# Side-chain replacements in a minibinder against a TetR-like protein

The target was a TetR-like C-terminal domain-containing protein from Acetatifactor.

Target sequence: MPDLIAEYPAIDSLETCLNAALEFATKNRRAILHIYNSVNRDIFEQYLWKVCQHVVSAYAGAIFADKPVREEDRELMICFYRQECFGMVMGWMNRGMKDGIREDISRLCELRRGMVDEMIRRSLDGK

Starting binder sequence: DEEDELEGLTDEELLRALMRSAARLAVVRMFRMFADRGIPESYARRILKEVMEIMEEELEEASQ

A model of the two together, with the target as the first chain:
Amino acid sequence: MPDLIAEYPAIDSLETCLNAALEFATKNRRAILHIYNSVNRDIFEQYLWKVCQHVVSAYAGAIFADKPVREEDRELMICFYRQECFGMVMGWMNRGMKDGIREDISRLCELRRGMVDEMIRRSLDGK
Amino acid sequence: DEEDELEGLTDEELLRALMRSAARLAVVRMFRMFADRGIPESYARRILKEVMEIMEEELEEASQ
């Protein structure tokens, strides 16, 4: 189905979050790989999860402030986006930060175009 | 991109520096995202100050 909501903030938010994480990882590749092979890996991953949590929550809060969705559904959508961002980045880091991740992110964003709009529509309908 | 700042650090110092670098980059990128969306600068600055303060507290807790 053609997706007229490619400009929807949630979609932009995911790609923006992933690209920021990639920029960070690229600039610090050696240090990150060292930490991932050390006893400090879990601490580092847990902190990145908290950073992702704060970034996505603050951005989504500002962007969705005027959207007519149920509060519970808003929280679920924010949680889902946090997990998408974290899982993509952590999986990539666990596999040695191999090339191709940017193309995968771009393709994923294409495939999920319209999904956020549909979730909002269903939230409004299920009231 | 300057991993030279991290050379010579103990593993604990490296971990803390890397975590702080991640938090700071996140705040800078969020500020840009707010600006791109037309969010007023004073509002963005207040929110991001609060977020950065929280992330610094969590960094200290994680580093204990």
């Amino acid at each position: 189905m053609p997706d007229l909501i490619a400009e929807y903030p949630a979609i932009d938010s995911l790609e923006t979050c992933l690209n920021a994480a990639l920029e960070f990882a690229t600039k610090n590749r050696r240090a990150i790989l060292h930490i991932y092979n050390s006893v400090n890996r879990d601490i580092f991953e847990q902190y990145l999860w908290k950073v992702c949590q704060h970034v996505v929550s603050a951005y989504a809060g500002a962007i969705f402030a005027d959207k007519p969705v149920r509060e519970e559904d808003r929280e679920l959508m924010i949680c889902f986006y946090r997990q998408e961002c974290f899982g993509m980045v952590m999986g990539w880091m666990n596999r040695g930060m191999k090339d191709g991740i940017r193309e995968d992110i771009s393709r994923l964003c294409e495939l999920r175009r319209g999904m956020v709009d549909e979730m909002i529509r269903r939230s409004l309908d299920g009231k | 991109d300057e991993e030279d700042e991290l050379e010579g650090l103990t593993d604990e110092e490296l971990l803390r520096a890397l975590m702080r670098s991640a938090a700071r980059l996140a705040v800078v990128r969020m500020f840009r995202m707010f600006a791109d969306r037309g969010i007023p600068e004073s509002y963005a600055r207040r929110i991001l100050k609060e977020v950065m303060e929280i992330m610094e507290e969590e960094l200290e807790e994680a580093s204990q």

All structures and outcomes here were predicted by computation and judged at the binding interface, not measured.

## 1. Binder positions 1, 3, 22 and 39

The first mutant changed aspartate 1 to tyrosine, glutamate 3 to methionine, alanine 22 to glycine and isoleucine 39 to leucine. It was predicted to bind far worse than the starting design, which remained the parent sequence.

Binder Ala22 had rested against target Phe24, and binder Ile39 against target Ala62. Glycine removes a methyl group and tends to loosen a helix, a possible cause, but the mutant could not be placed reliably on the target.

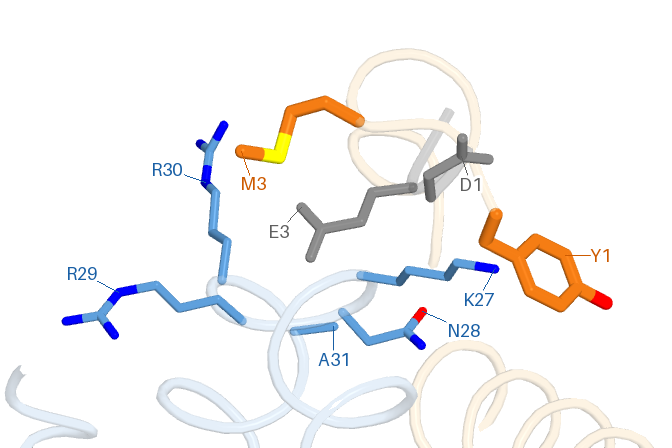
Glutamate 3 to methionine and aspartate 1 to tyrosine near target Lys27 to Ala31, with old side chains gray, new ones orange and target residues blue. Dashes in these pictures mark polar contacts in a single prediction; the text counts only contacts that most of the models share.

## 2. Binder positions 1 and 12

Changing aspartate 1 to glutamine and glutamate 12 to lysine left predicted affinity about the same, and neither was kept.

Binder position 1 had no lasting target contact, and position 12 only grazed target Asn40 with either charge. Both apparently lay too far out to matter.

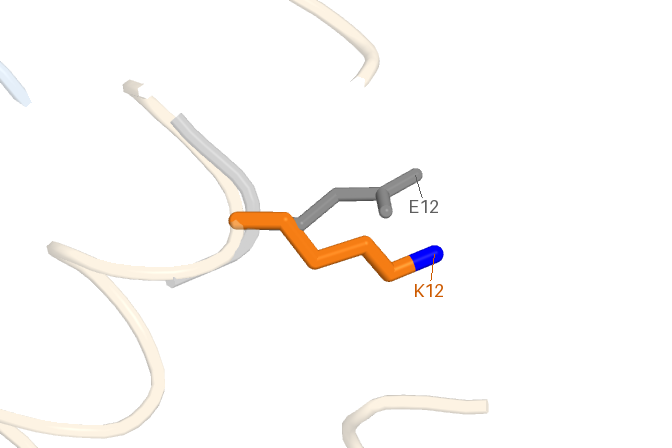
Glutamate 12 to lysine, with no target residue near enough to draw.

## 3. Binder positions 15, 25, 55 and 58

This mutant combined leucine 15 to alanine, leucine 25 to alanine, methionine 55 to leucine and glutamate 58 to aspartate. Predicted affinity fell sharply, and the parent sequence stood.

Binder Leu15 had lain against target Asn40, Ile43 and Phe44, and Leu25 against target Phe24. Binder Met55 and Glu58 had met the target helix bearing Tyr47 and His54. With no trustworthy model of the complex, the damage could not be located.

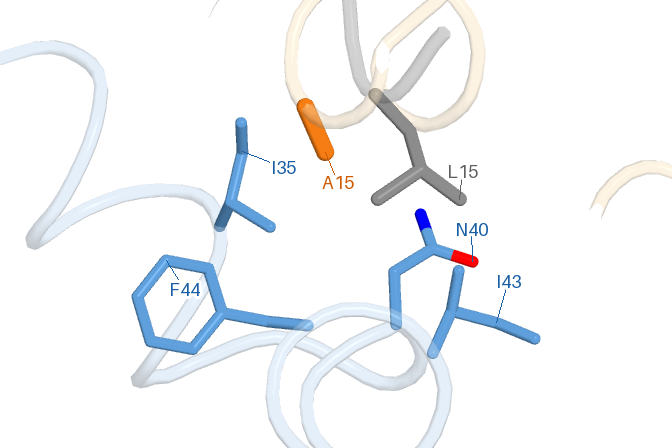
Leucine 15 to alanine among target Ile35, Asn40, Ile43 and Phe44.

## 4. Binder positions 21 and 25

With serine 21 changed to arginine and leucine 25 to alanine, the binder was predicted to bind better. This mutant became the parent sequence.

Binder Ser21 had hardly reached target Phe24 and Asn28, whereas the long arginine hydrogen-bonded to the latter. Binder Ala25 gave up most of leucine's contact with target Phe24. The new bond may have outweighed that loss, although neither replacement was tested alone.

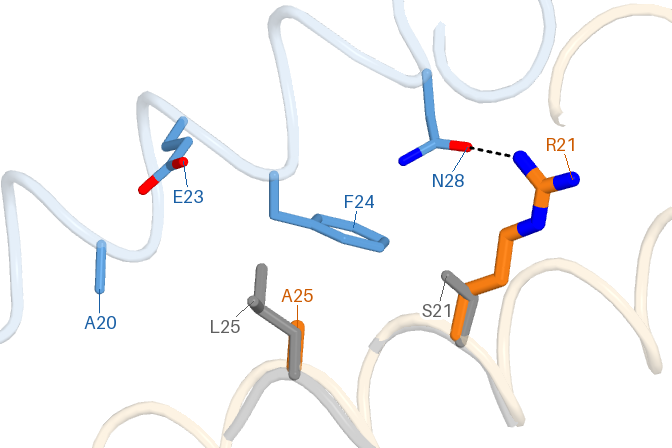
Serine 21 to arginine and leucine 25 to alanine beside target Ala20, Glu23, Phe24 and Asn28.

## 5. Binder positions 37 and 55

Arginine 37 to tyrosine, together with methionine 55 to tryptophan, decreased predicted affinity and was not adopted.

Binder Arg37 had hydrogen-bonded to target Tyr8 and Tyr59, while tyrosine merely leaned on target Tyr8 and Ala62. Binder Trp55 added contact with target Val55 and a hydrogen bond to target His54, but binder Glu58 lost its hold on that histidine, and binder Met33 left target Thr16. The bulky rings may have displaced more than they supplied.

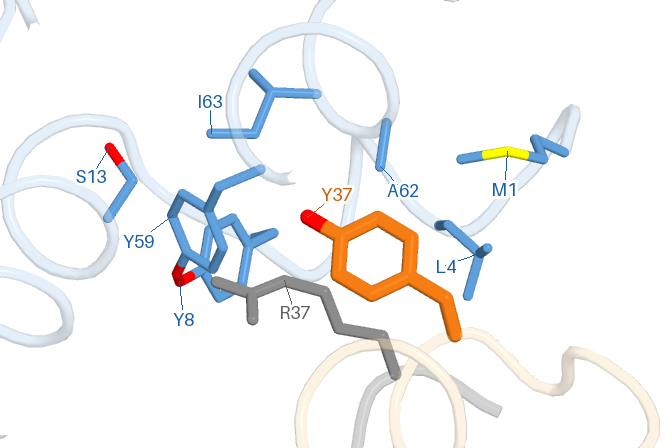
Arginine 37 to tyrosine near target Tyr8, Tyr59, Ala62 and Ile63.

## 6. Binder positions 19 and 25

Next came methionine 19 to leucine and alanine 25 to glycine. The mutant was predicted to bind much worse and was dropped.

Binder Leu19 still met target Phe44 and Tyr47, and Gly25 lost only a faint touch on target Phe24, so the contacts did not explain so large a decline. Branched leucine may have fitted the aromatic rings less well than flexible methionine, or glycine may have weakened the helix.

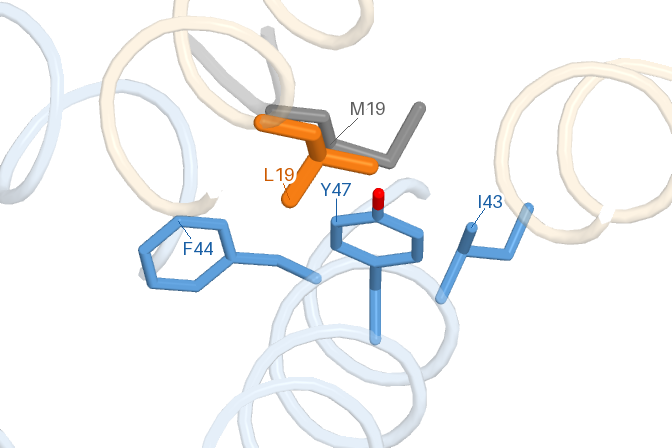
Methionine 19 to leucine beside target Ile43, Phe44 and Tyr47.

## 7. Binder positions 15 and 29

Predicted affinity held roughly steady when leucine 15 was changed to threonine and arginine 29 to isoleucine. The parent sequence was retained.

Binder Thr15 no longer reached target Ile43 and Phe44, but it hydrogen-bonded to target Asn40, and binder Met19 picked up target Ile43. These gains may have offset the lost packing. Binder Ile29 kept arginine's contact with target Ala20 but not with Thr16.

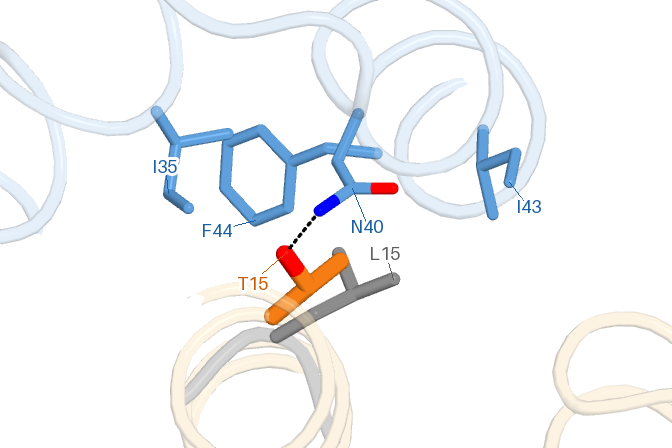
Leucine 15 to threonine among target Ile35, Asn40, Ile43 and Phe44.

## 8. Binder positions 11, 36, 58 and 62

The replacements were aspartate 11 to leucine, aspartate 36 to leucine, glutamate 58 to tryptophan and alanine 62 to isoleucine. A large decrease in predicted affinity ruled them out.

Binder Asp11 had hydrogen-bonded to target His34, and binder Glu58 to target His54, while the other sites had contributed little. Leucine and tryptophan cannot accept such bonds as a carboxylate does, which may have mattered, though no dependable binding arrangement emerged to confirm it.

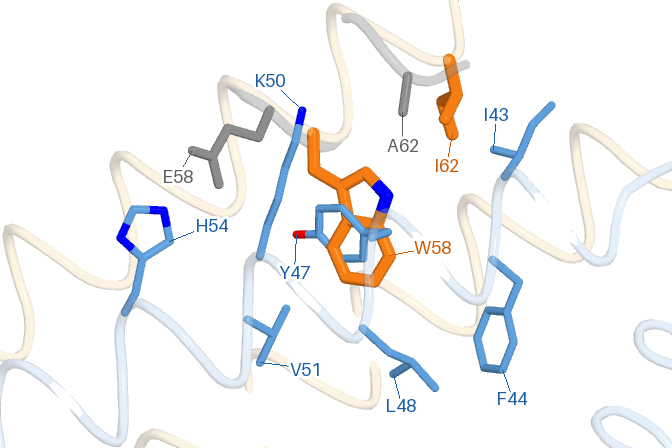
Glutamate 58 to tryptophan and alanine 62 to isoleucine, overlaid on the parent's pose near target Ile43, Tyr47, Lys50 and His54.

## 9. Binder positions 6, 15, 29 and 59

A mutant carrying leucine 6 to glutamine, leucine 15 to tyrosine, arginine 29 to leucine and leucine 59 to tyrosine was predicted to bind far worse. None was carried forward.

Binder Leu15 had sat against target Ile43 and Phe44, and binder Leu59 against target Tyr47. Tyrosine could have crowded either site, but that remained a guess because the mutant's placement was uncertain.

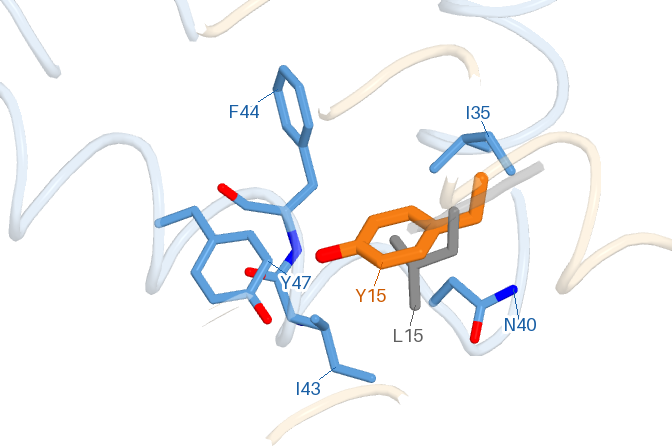
Leucine 15 to tyrosine near target Asn40, Ile43, Phe44 and Tyr47.

## 10. Binder positions 15, 21, 29 and 37

Here leucine 15 went to histidine, arginine 21 to glutamine, arginine 29 to leucine and arginine 37 to leucine. Predicted affinity dropped steeply, leaving the parent sequence in place.

Binder Arg21 had hydrogen-bonded to target Asn28, and Arg37 to target Tyr8 and Tyr59. Shortening those side chains, while setting a polar ring beside target Phe44, may have weakened several patches at once. The prediction settled on no clear complex.

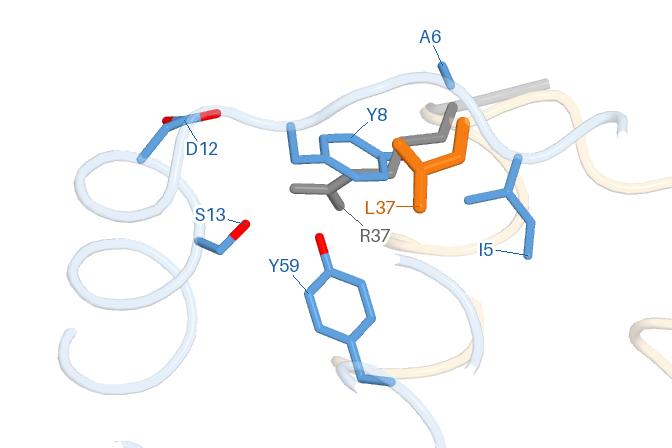
Arginine 37 to leucine, overlaid on the parent's pose near target Tyr8, Ser13 and Tyr59.

## 11. Binder positions 43 and 56

Tyrosine 43 to tryptophan and glutamate 56 to isoleucine made no real difference to predicted affinity and were set aside.

Neither ring at binder position 43 engaged the target steadily, and position 56 only brushed target Tyr47 before and after. Elsewhere, binder Glu3 gained contact with target Lys27, and binder Glu58 with target Tyr47, without evident benefit.

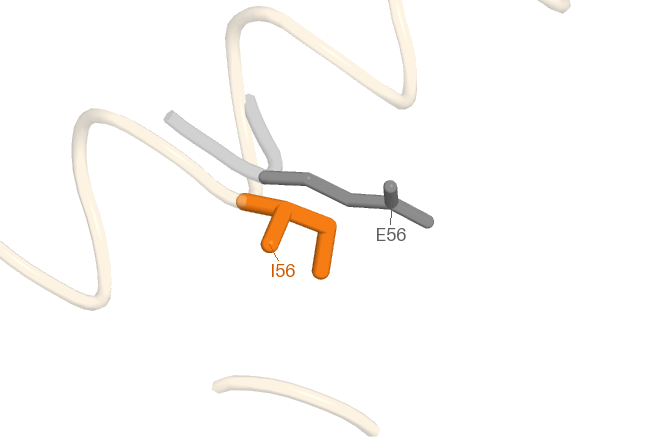
Glutamate 56 to isoleucine, with no target residue within drawing distance.

## 12. Binder positions 30, 55, 58 and 62

This mutant changed methionine 30 to alanine, methionine 55 to leucine, glutamate 58 to aspartate and alanine 62 to leucine. Predicted affinity increased, and it became the new parent sequence.

Binder Ala62 had scarcely touched the target, but leucine reached target Gln46, Tyr47 and Lys50. Binder Leu55 kept methionine's contacts and added target Lys50. Binder Asp58 lay against target Tyr47 and Lys50, giving up the hydrogen bond to target His54. Binder Ala30 shed most of its packing on the target, and binder Arg37 lost its bond to target Tyr59.

Fuller coverage around target Tyr47 and Lys50 plausibly outweighed these losses, though no replacement was isolated. The parent sequence now held every change from mutant 3 except leucine 15 to alanine, making that the likeliest cause of the earlier decline.

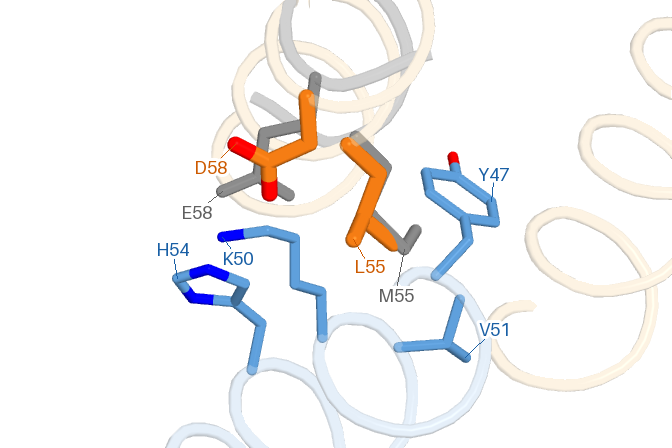
Methionine 55 to leucine and glutamate 58 to aspartate against target Tyr47, Lys50, Val51 and His54.

## 13. Binder positions 15, 19, 29 and 33

Leucine 15 to alanine, methionine 19 to leucine, arginine 29 to alanine and methionine 33 to serine together gave a mutant predicted to bind far worse. It was discarded.

Binder Leu15 and Met19 had covered target Ile43 and Phe44. Binder Arg29 had formed a salt bridge with target Glu23, and binder Met33 had touched target Thr16 and Tyr59. No credible complex was obtained, but the smaller side chains probably left too much of this surface bare.

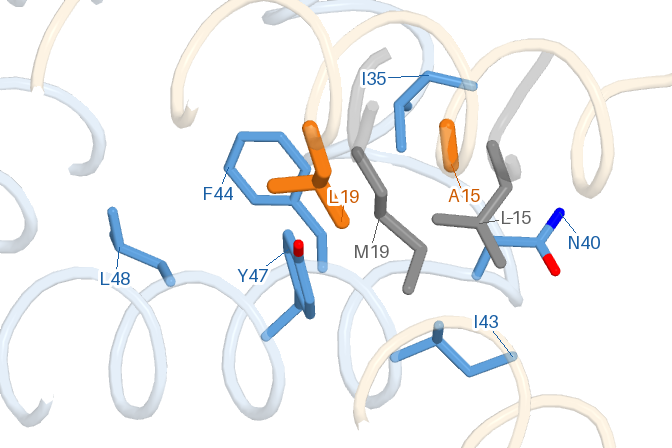
Methionine 19 to leucine and leucine 15 to alanine near target Asn40, Ile43, Phe44 and Tyr47.

## 14. Binder positions 39, 43, 54 and 55

After isoleucine 39 to valine, tyrosine 43 to asparagine, isoleucine 54 to phenylalanine and leucine 55 to lysine, predicted affinity was greatly reduced. The parent sequence stayed.

Binder Leu55 had nestled against target Lys50, Val51 and His54, and binder Ile54 against that same histidine. A positive charge between a valine and another lysine was a reasonable suspect, though the model was too uncertain to single it out.

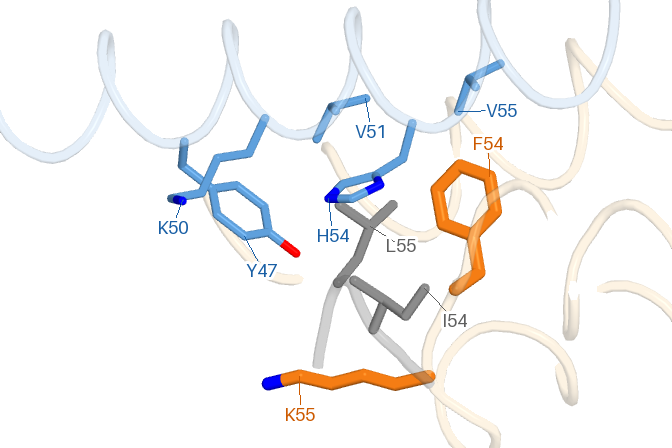
Leucine 55 to lysine and isoleucine 54 to phenylalanine, overlaid on the parent's pose near target Tyr47, Lys50, Val51 and His54.

## 15. Binder positions 19 and 22

Pairing methionine 19 to leucine with alanine 22 to glycine caused a large decrease in predicted affinity, so neither was kept.

Binder Leu19 retained target Phe44 and Tyr47 but lost Ile43, and binder Gly22 nearly let go of target Phe24. Farther off, binder Leu55 lost target Lys50, and binder Leu62 shifted from target Gln46 toward Ile43. Small changes in the central helix may thus have unsettled the wider interface.

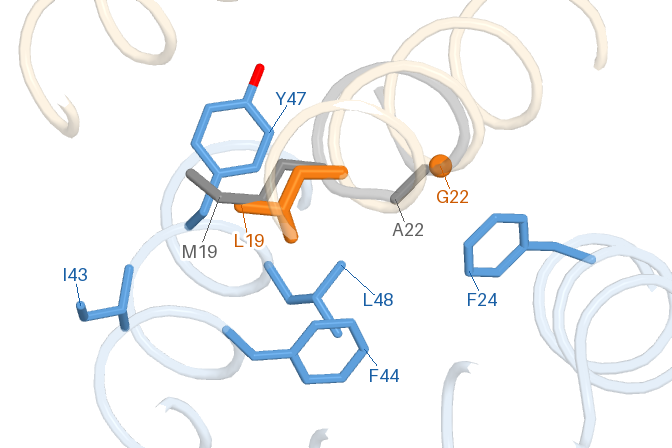
Methionine 19 to leucine and alanine 22 to glycine beside target Phe24, Ile43, Phe44 and Tyr47.

## 16. Binder positions 3, 19, 22 and 37

This mutant joined glutamate 3 to proline, methionine 19 to leucine, alanine 22 to glycine and arginine 37 to methionine. It was predicted to bind much worse and was rejected.

Binder Glu3 had made a salt bridge with target Arg30 and hydrogen bonds to the nearby target backbone, all lost with proline. Binder Leu19 and Gly22 again weakened contact with target Ile43 and Phe24, a pair that had already sufficed for a large predicted loss. Binder Met37 met target Tyr59, Ala62 and Ile63 but did not rescue the mutant.

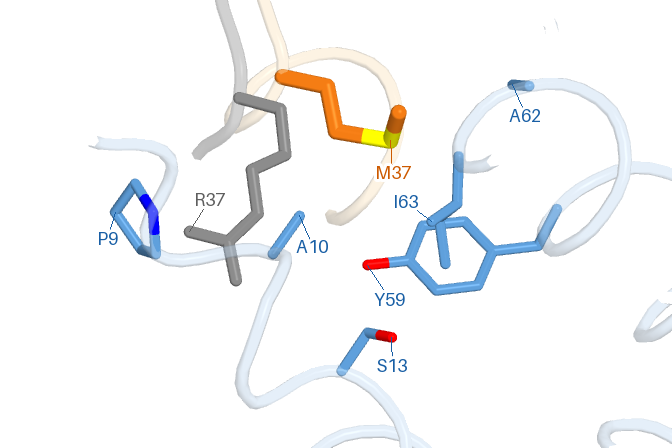
Arginine 37 to methionine near target Pro9, Tyr59, Ala62 and Ile63.

## What the predictions favored

The best design was mutant 12, which also carried the replacements of mutant 4. It was predicted to bind far better than the starting design, with a confidently modelled interface.

Final binder sequence: DEEDELEGLTDEELLRALMRRAARAAVVRAFRMFADRGIPESYARRILKEVMEILEEDLEELSQ

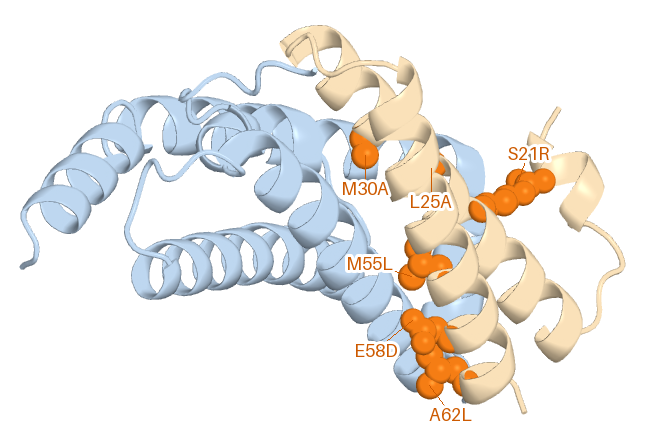
The whole final complex, with the target pale blue, the binder pale orange and side chains that differ from the start as orange spheres.

The predictions favored a nonpolar face on the binder's second helix, with Leu14, Leu15, Leu18, Met19, Ala22 and Ala23 covering target Phe24, Ile35, Ile43, Phe44 and Tyr47. Binder Met33 and Phe34 extended this face to target Tyr59. On the third helix, they favored leucines at 55, 59 and 62, with aspartate at 58, around target Tyr47 and Lys50. Alanine was enough at binder positions 25 and 30.

Polar side chains bordered this core: binder Glu3 paired with target Arg30, Asp11 with target His34, Arg21 with target Asn28, and Arg29 with target Glu23. Position 29 also tolerated isoleucine in an earlier parent, alongside threonine at 15.

The predictions disfavored mutants with glycine at binder position 22 or 25, leucine at 19, alanine or an aromatic ring at 15, tryptophan or lysine at 55, or any tested substitute for Arg37. Each appeared only alongside other replacements, so these were warnings rather than isolated effects.